# A nanobody against a bacterial toxin, one side chain at a time

The starting design was a nanobody modelled with all three CDR loops against the toxin component of a bacterial toxin-antitoxin system.

Target sequence: MEIHWSDEKNDLLKQKFGFGFERIVIALSEGMLLDDRRHVNIERYAHQRQLVVEIEGYAFIVPYVETERGVFLKTFFPSRKAVRSREQEQTWQ

Starting design: QVQLQESGGGLVQAGGSLRLSCAVSGITVSNSVMYWYRQAPGKQRELVAIIFVRGSTFYADSAKGRFTISRDNTKNTVYLQMDNLKPEDTAVYYCNALRRSTHYWGQGTQVTVSS

Co-folded model of the target and the binder:
Amino acid sequence: MEIHWSDEKNDLLKQKFGFGFERIVIALSEGMLLDDRRHVNIERYAHQRQLVVEIEGYAFIVPYVETERGVFLKTFFPSRKAVRSREQEQTWQ
Amino acid sequence: QVQLQESGGGLVQAGGSLRLSCAVSGITVSNSVMYWYRQAPGKQRELVAIIFVRGSTFYADSAKGRFTISRDNTKNTVYLQMDNLKPEDTAVYYCNALRRSTHYWGQGTQVTVSS
């Protein structure tokens, strides 16, 4: 599998947002990737990167790592522009 | 100056194969996320394949099992191997590099698959 994730995390995301990582994969297939960048805290998360994808007009930030198995999606959350609240409260560690 | 130059397109019969090349200058392909997109007449541009910085790949459903993205870091070049081509694969194929939040596009190469 080229893209994978934790099923437990995926269930939490589905509960919070009404969709999980499968929707991120769909957005990639639709060409809705807006950015792929290093984690802002390079000193602490040097091996992590972030995808930015568009879903229904909103930007979502998707932290990920590359492993020997492929791309592991850690979590996702809306960008500040699309979110009325602060940073995502859900656990994605 | 960043430049991406696609080549390798052409006319091929259904069932045939082509290998597209994207020669890159001004940035290093091994530090970039590289893409192939395609656009058929009258259709929206669609993703074909991604190769991530450390070499992991992703394919659109239309490409899985038939197309392979790869790169040669010493030649600073990205490839798309296309096998078992179908008339529906007829399109202009574009190479794209994403580096430091900036997308760089090539001019495209025409692939025409005859039935």

Binding was never measured; all structures and outcomes here were computed predictions. Numbering runs sequentially along each chain, and residues are the binder's unless marked as the target's.

In CDR2, F52 lay against target Y64, E66 and V71, R54 against target E66, S56 against target G70, and F58 across target I3, V25, L28 and S29. CDR1's V33 and Y35, with CDR3's L98 and S101, met the target stretch from L33 to D36.

## The loops around target L33–D36

The first design combined R54A/S101G. R54 had hydrogen-bonded through its backbone to target E66, and S101 had bonded to target D35. With these substitutions, the complex was predicted to form far more readily, and this became the working design. The binder shifted: A54 met target R49, G101 grazed target L34, F52 traded target Y64 and E66 for L51, and the V53 backbone bonded to target D36. Smaller side chains may have allowed a better seating, though neither substitution was tested alone.

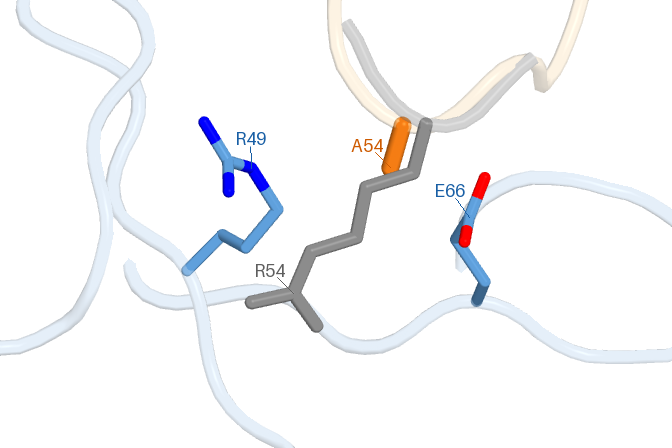
R54A near target R49 and E66, with the old binder laid onto the new pose (old side chain gray, new orange, target blue). In every panel, a dashed line is a polar contact in that particular model; the text counts only contacts that most of the models share.

L98Y replaced a leucine resting on target L33 and L34. It left the binder far weaker in prediction and was dropped. No reliable pose emerged; perhaps the rigid ring needed more room than the site offered.

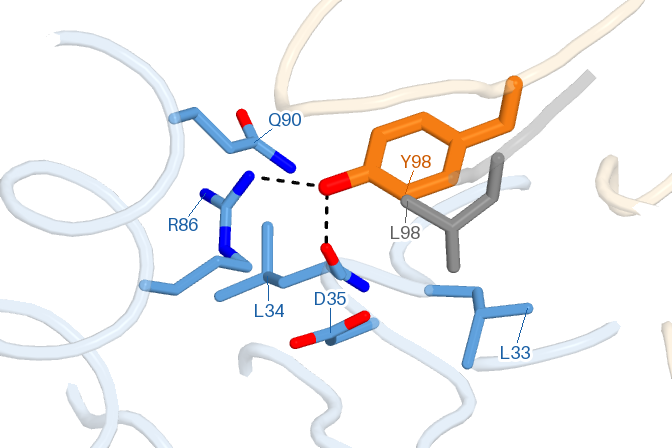
L98Y beside target L33, L34 and D35.

N31E changed a CDR1 residue with no consistent target contact. It was a predicted gain for binding and joined the working design. E31 found no steady partner either, but Y35 now met target L33, and F52 reached target L28, suggesting an indirect effect.

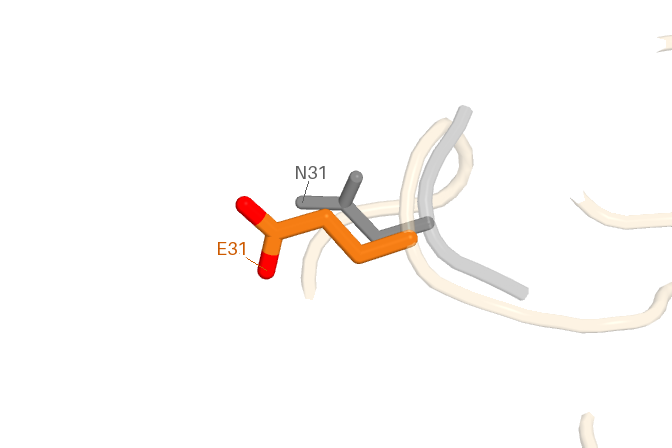
N31E, with no target residue close enough to draw.

V33Y/F52Y altered a valine touching target L33 and D36, and a phenylalanine among target L28, L33, L51 and V71. With both tyrosines, the complex was expected to form much less readily, and they were discarded. The binder could not be placed with confidence. Crowding at position 33 or a hydroxyl buried among hydrophobic residues could have been responsible.

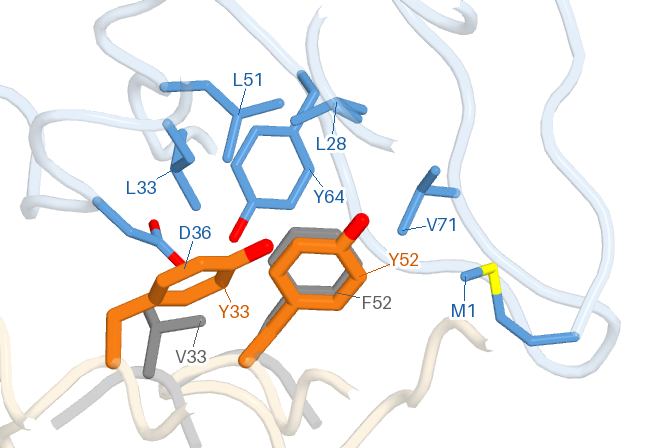
V33Y/F52Y among target L28, L33, D36, L51 and V71.

R100G removed a CDR3 side chain that had no lasting contact with the target. The result was a weaker predicted binder, so R100 stayed. G100 likewise lacked a partner, and Y35 lost target L33. These contacts did little to explain the decline.

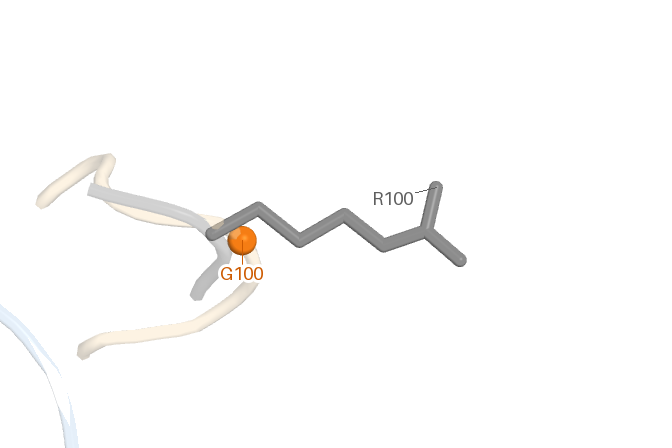
R100G, with no target residue within drawing range.

V33K/T57P changed the valine on target L33 and D36, plus a threonine that brushed target M1. The pair was a large computed loss for binding and was rejected. No dependable pose resulted. Lysine may have been too long or charged for this spot despite the nearby aspartate, or proline may have distorted CDR2.

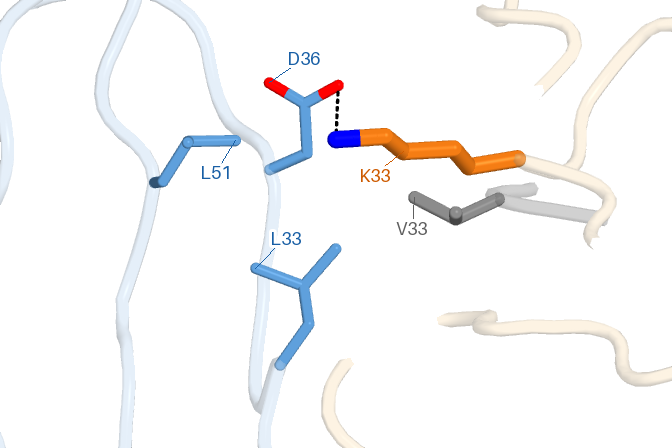
V33K near target L33, D36 and L51.

V33L added one carbon to that same valine beside target L33 and D36. With leucine there, the complex was predicted to form much more readily, and the working design became N31E/V33L/R54A/S101G. Binder L33 rested on target D36, F52 moved from target L28 and L51 back to Y64 and E66, and the A54 backbone bonded to target E66. A little extra nonpolar bulk apparently helped reseat CDR2.

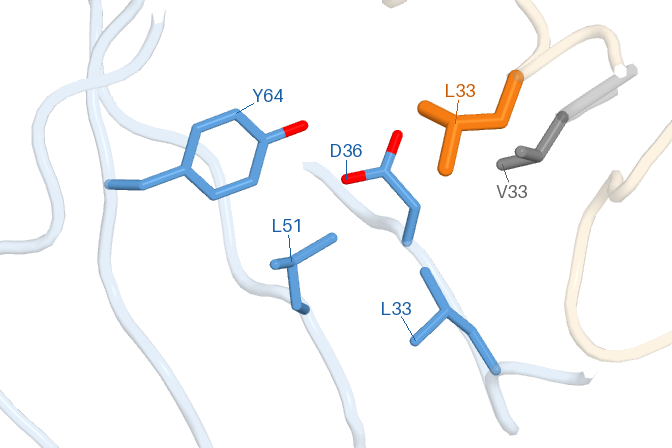
V33L among target L33, D36, L51 and Y64.

## The hydrophobic patch and the CDR3 flank

V53I/F58I changed a valine that touched target R49 and backbone-bonded to target E66, and a ring spanning target E2, I3, V25 and L28. It left a much weaker binder in the model and was set aside. I53 kept the valine's contacts, but I58 reached only target I3, while H103 and W105 lost target M32. The missing ring seemed the likelier cause, although it was not isolated.

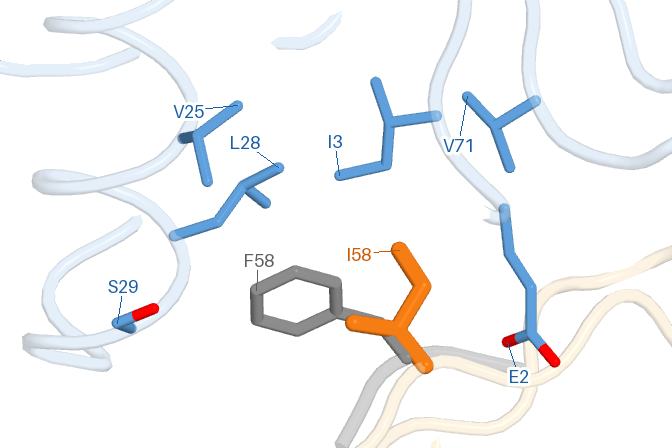
F58I facing target E2, I3, V25 and L28.

A54N/T57D replaced the alanine against target E66 and the threonine now skimming target E2. This was a heavy predicted loss for binding, and neither was kept. The pose was too uncertain to read, but an aspartate near target glutamates could have been repelled, or asparagine could have crowded the turn.

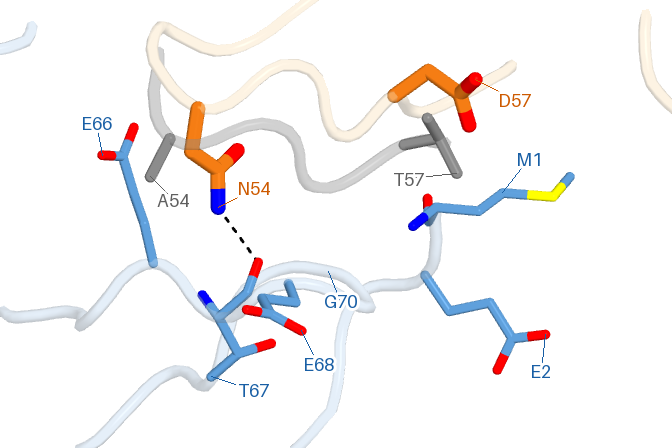
A54N/T57D near target M1, E2, E66 and E68.

In R99L/R100G, the first arginine had no regular target partner and the second only grazed target D35. Without them, the complex was expected to form about as readily, and the working design stood. L99 and G100 repeated that sparse contact pattern. R100G alone had been unfavorable earlier, so its effect may have depended on R99L or the intervening V33L.

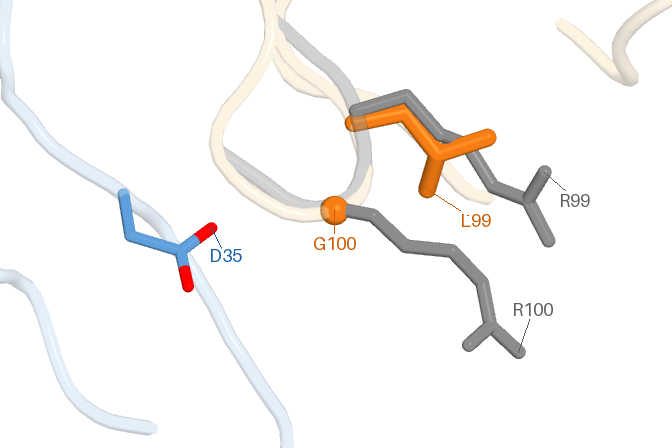
R99L/R100G near target D35.

F58V/H103V replaced the ring over target E2, I3, V25 and L28, and a histidine that touched target M32 and bonded to the backbone of target L33. It left the binder far weaker by prediction and was abandoned. V58 retained only target I3, and V103 scarcely reached target L33. New hydrogen bonds from Y37 to the target backbone at L28 and G31 apparently could not offset shrinking both side chains.

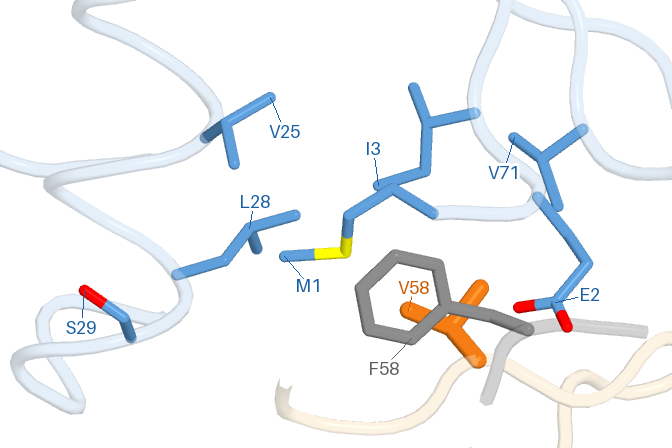
F58V opposite target I3, V25, L28 and S29.

## The CDR2 turn at target E66

S56Q lengthened a serine that nestled against target E66 and G70, bonding to that glutamate through both backbone and side chain. It was a large modelled loss for binding and was not retained. Q56 kept the backbone bond, but its side chain bonded to the backbone of target T67 instead, and H103 and W105 left target M32. Glutamine was probably too long to reproduce serine's geometry.

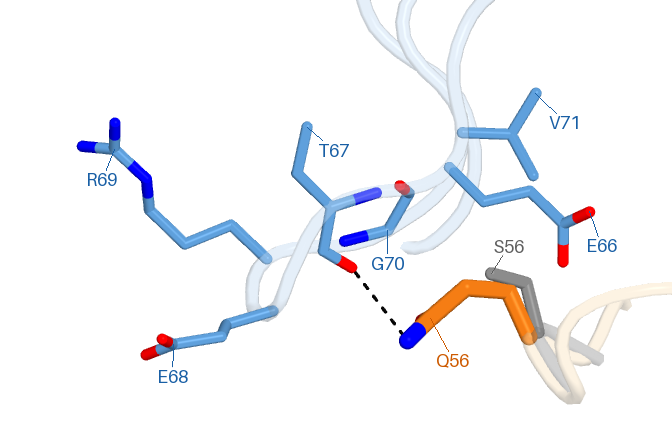
S56Q beside target E66, T67 and G70.

S56K/L98I changed that serine on target E66 and G70, together with the leucine on target L33 and D35. With this pair, the complex was predicted to form less readily, so it was passed over. K56 reached target T67 and E68, and I98 added target L34. However, the side-chain bond to target E66 disappeared, as did packing against target L28 and M32. The lost contacts seemingly mattered more than the new ones.

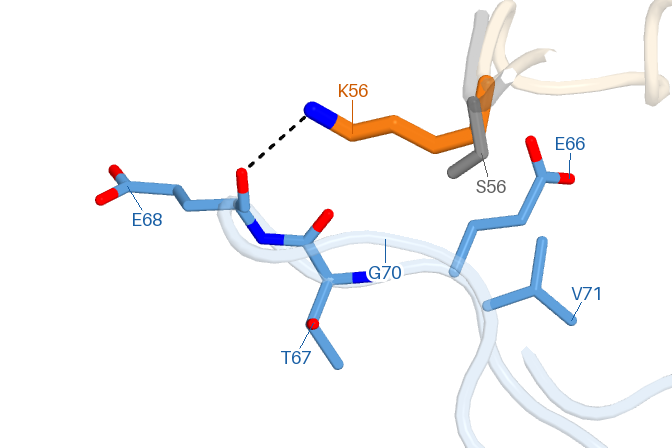
S56K alongside target E66, T67, E68 and G70.

V53D put an acid in place of the valine that lay against target R49 and backbone-bonded to target E66. It left a far weaker predicted binder, and valine stayed. D53 formed a salt bridge with target R49 but lost the backbone bond, and H103 and W105 released target M32. A charged group must shed water to pair, and this bridge may not have repaid that cost.

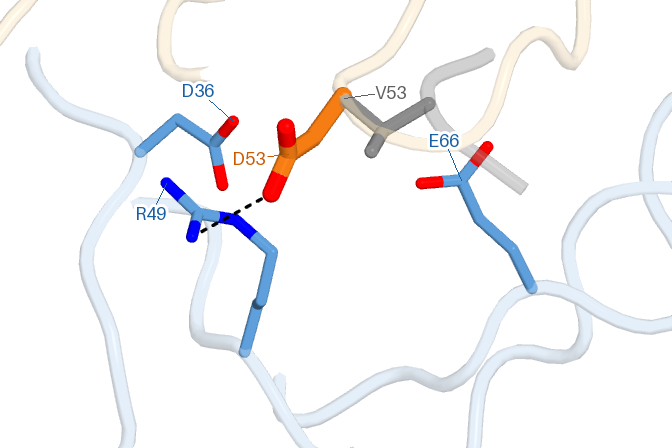
V53D near target D36, R49 and E66.

S56A removed just the hydroxyl that bonded to target E66. It was a major computed loss for binding, so serine remained. A56 preserved the backbone bond and the packing against target E66 and G70, making this the cleanest evidence that the hydroxyl itself mattered.

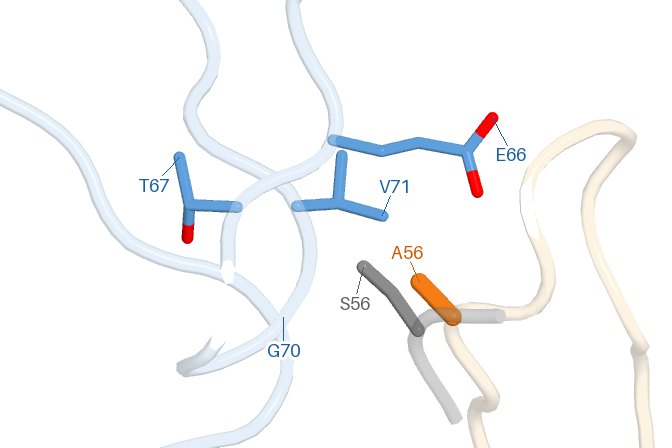
S56A next to target E66, T67 and G70.

S56Q/T57K altered the serine bonded to target E66 and the threonine lightly touching target E2. With both substitutions, the complex was expected to form far less readily, and neither was adopted. Q56 again turned its side-chain bond to target T67, while K57 only brushed target E2. The added positive charge appeared unable to make up for losing serine.

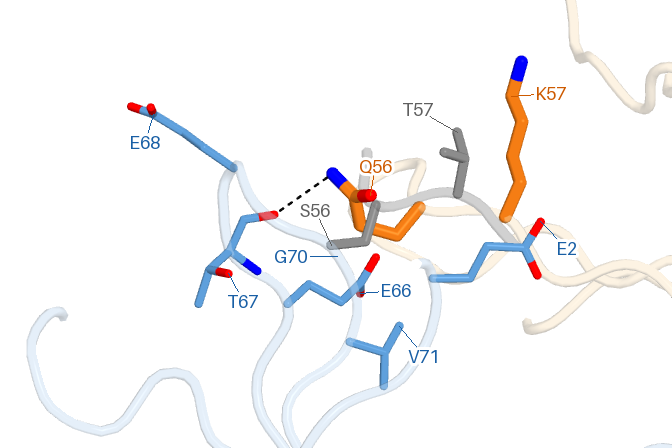
S56Q/T57K near target E2, E66, T67 and G70.

## The strand at target D35 and D36

L33T made the binder's leucine on target D36 smaller and polar. It left the binder much weaker in prediction and was dropped. T33 gained a hydrogen bond to target D36, but F58 lost target L28, and H103 and W105 lost target M32. Leucine's shape may have supported the wider interface in a way that a local bond could not.

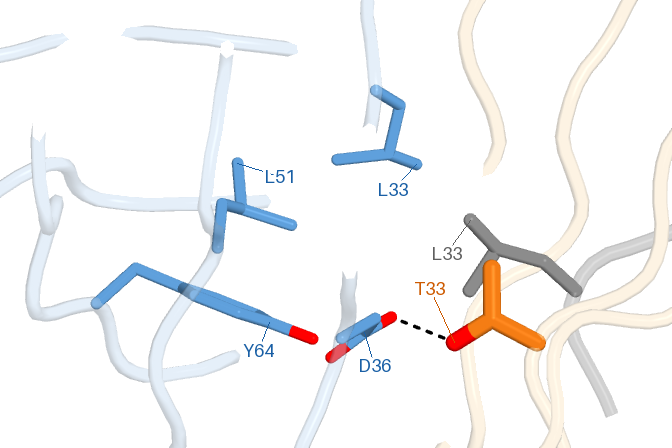
Binder L33T among target L33, D36, L51 and Y64.

L33F/L98R replaced two binder leucines, the first on target D36 and the second on target L33 and D35. It was a large predicted loss for binding and was rejected. No trustworthy pose was found. Either larger side chain might have crowded the strand, even with aspartates nearby for the arginine.

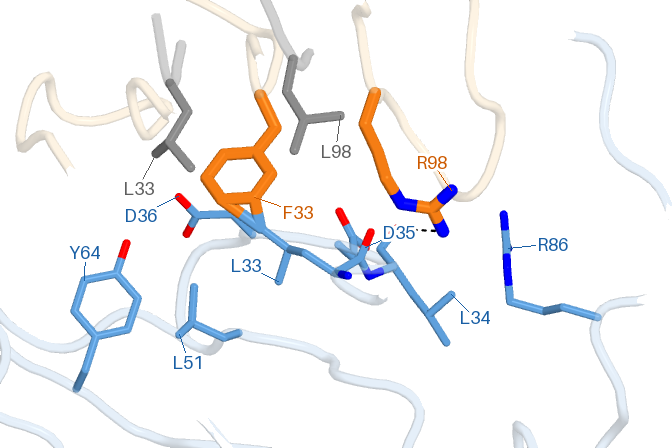
Binder L33F/L98R near target L33, L34, D35 and D36.

## The interface as a whole

The best design overall was N31E/V33L/R54A/S101G, predicted to bind far better than the start, with a confidently modelled interface.

Final design: QVQLQESGGGLVQAGGSLRLSCAVSGITVSESLMYWYRQAPGKQRELVAIIFVAGSTFYADSAKGRFTISRDNTKNTVYLQMDNLKPEDTAVYYCNALRRGTHYWGQGTQVTVSS

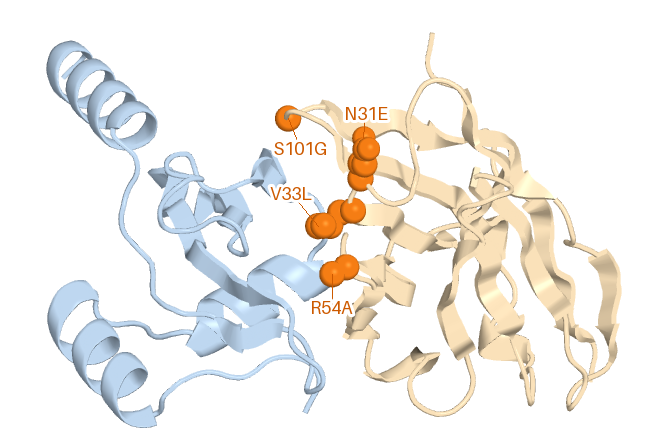
The final complex, with the target pale blue, the binder pale orange, and side chains that differ from the start as orange spheres.

The predictions favored a compact CDR2 turn whose backbone, from V53 to S56, bonded to target E66, reinforced by serine's hydroxyl at 56. Around it, they favored nonpolar valine at 53 against target R49 and phenylalanines at 52 and 58, covering target Y64 and V71 and the patch at target I3, V25 and L28. Those rings were only ever replaced in paired substitutions, so their individual worth remained an inference.

Along the target strand, the preference was for leucines at binder positions 33 and 98, with the G101 backbone bonded to target D35 and H103 and W105 against target M32. Glutamate at 31 helped without steady contact. The predictions argued against aromatic or positively charged replacements for those leucines, against shrinking position 58, and against giving up a close fit to gain a hydrogen bond or salt bridge.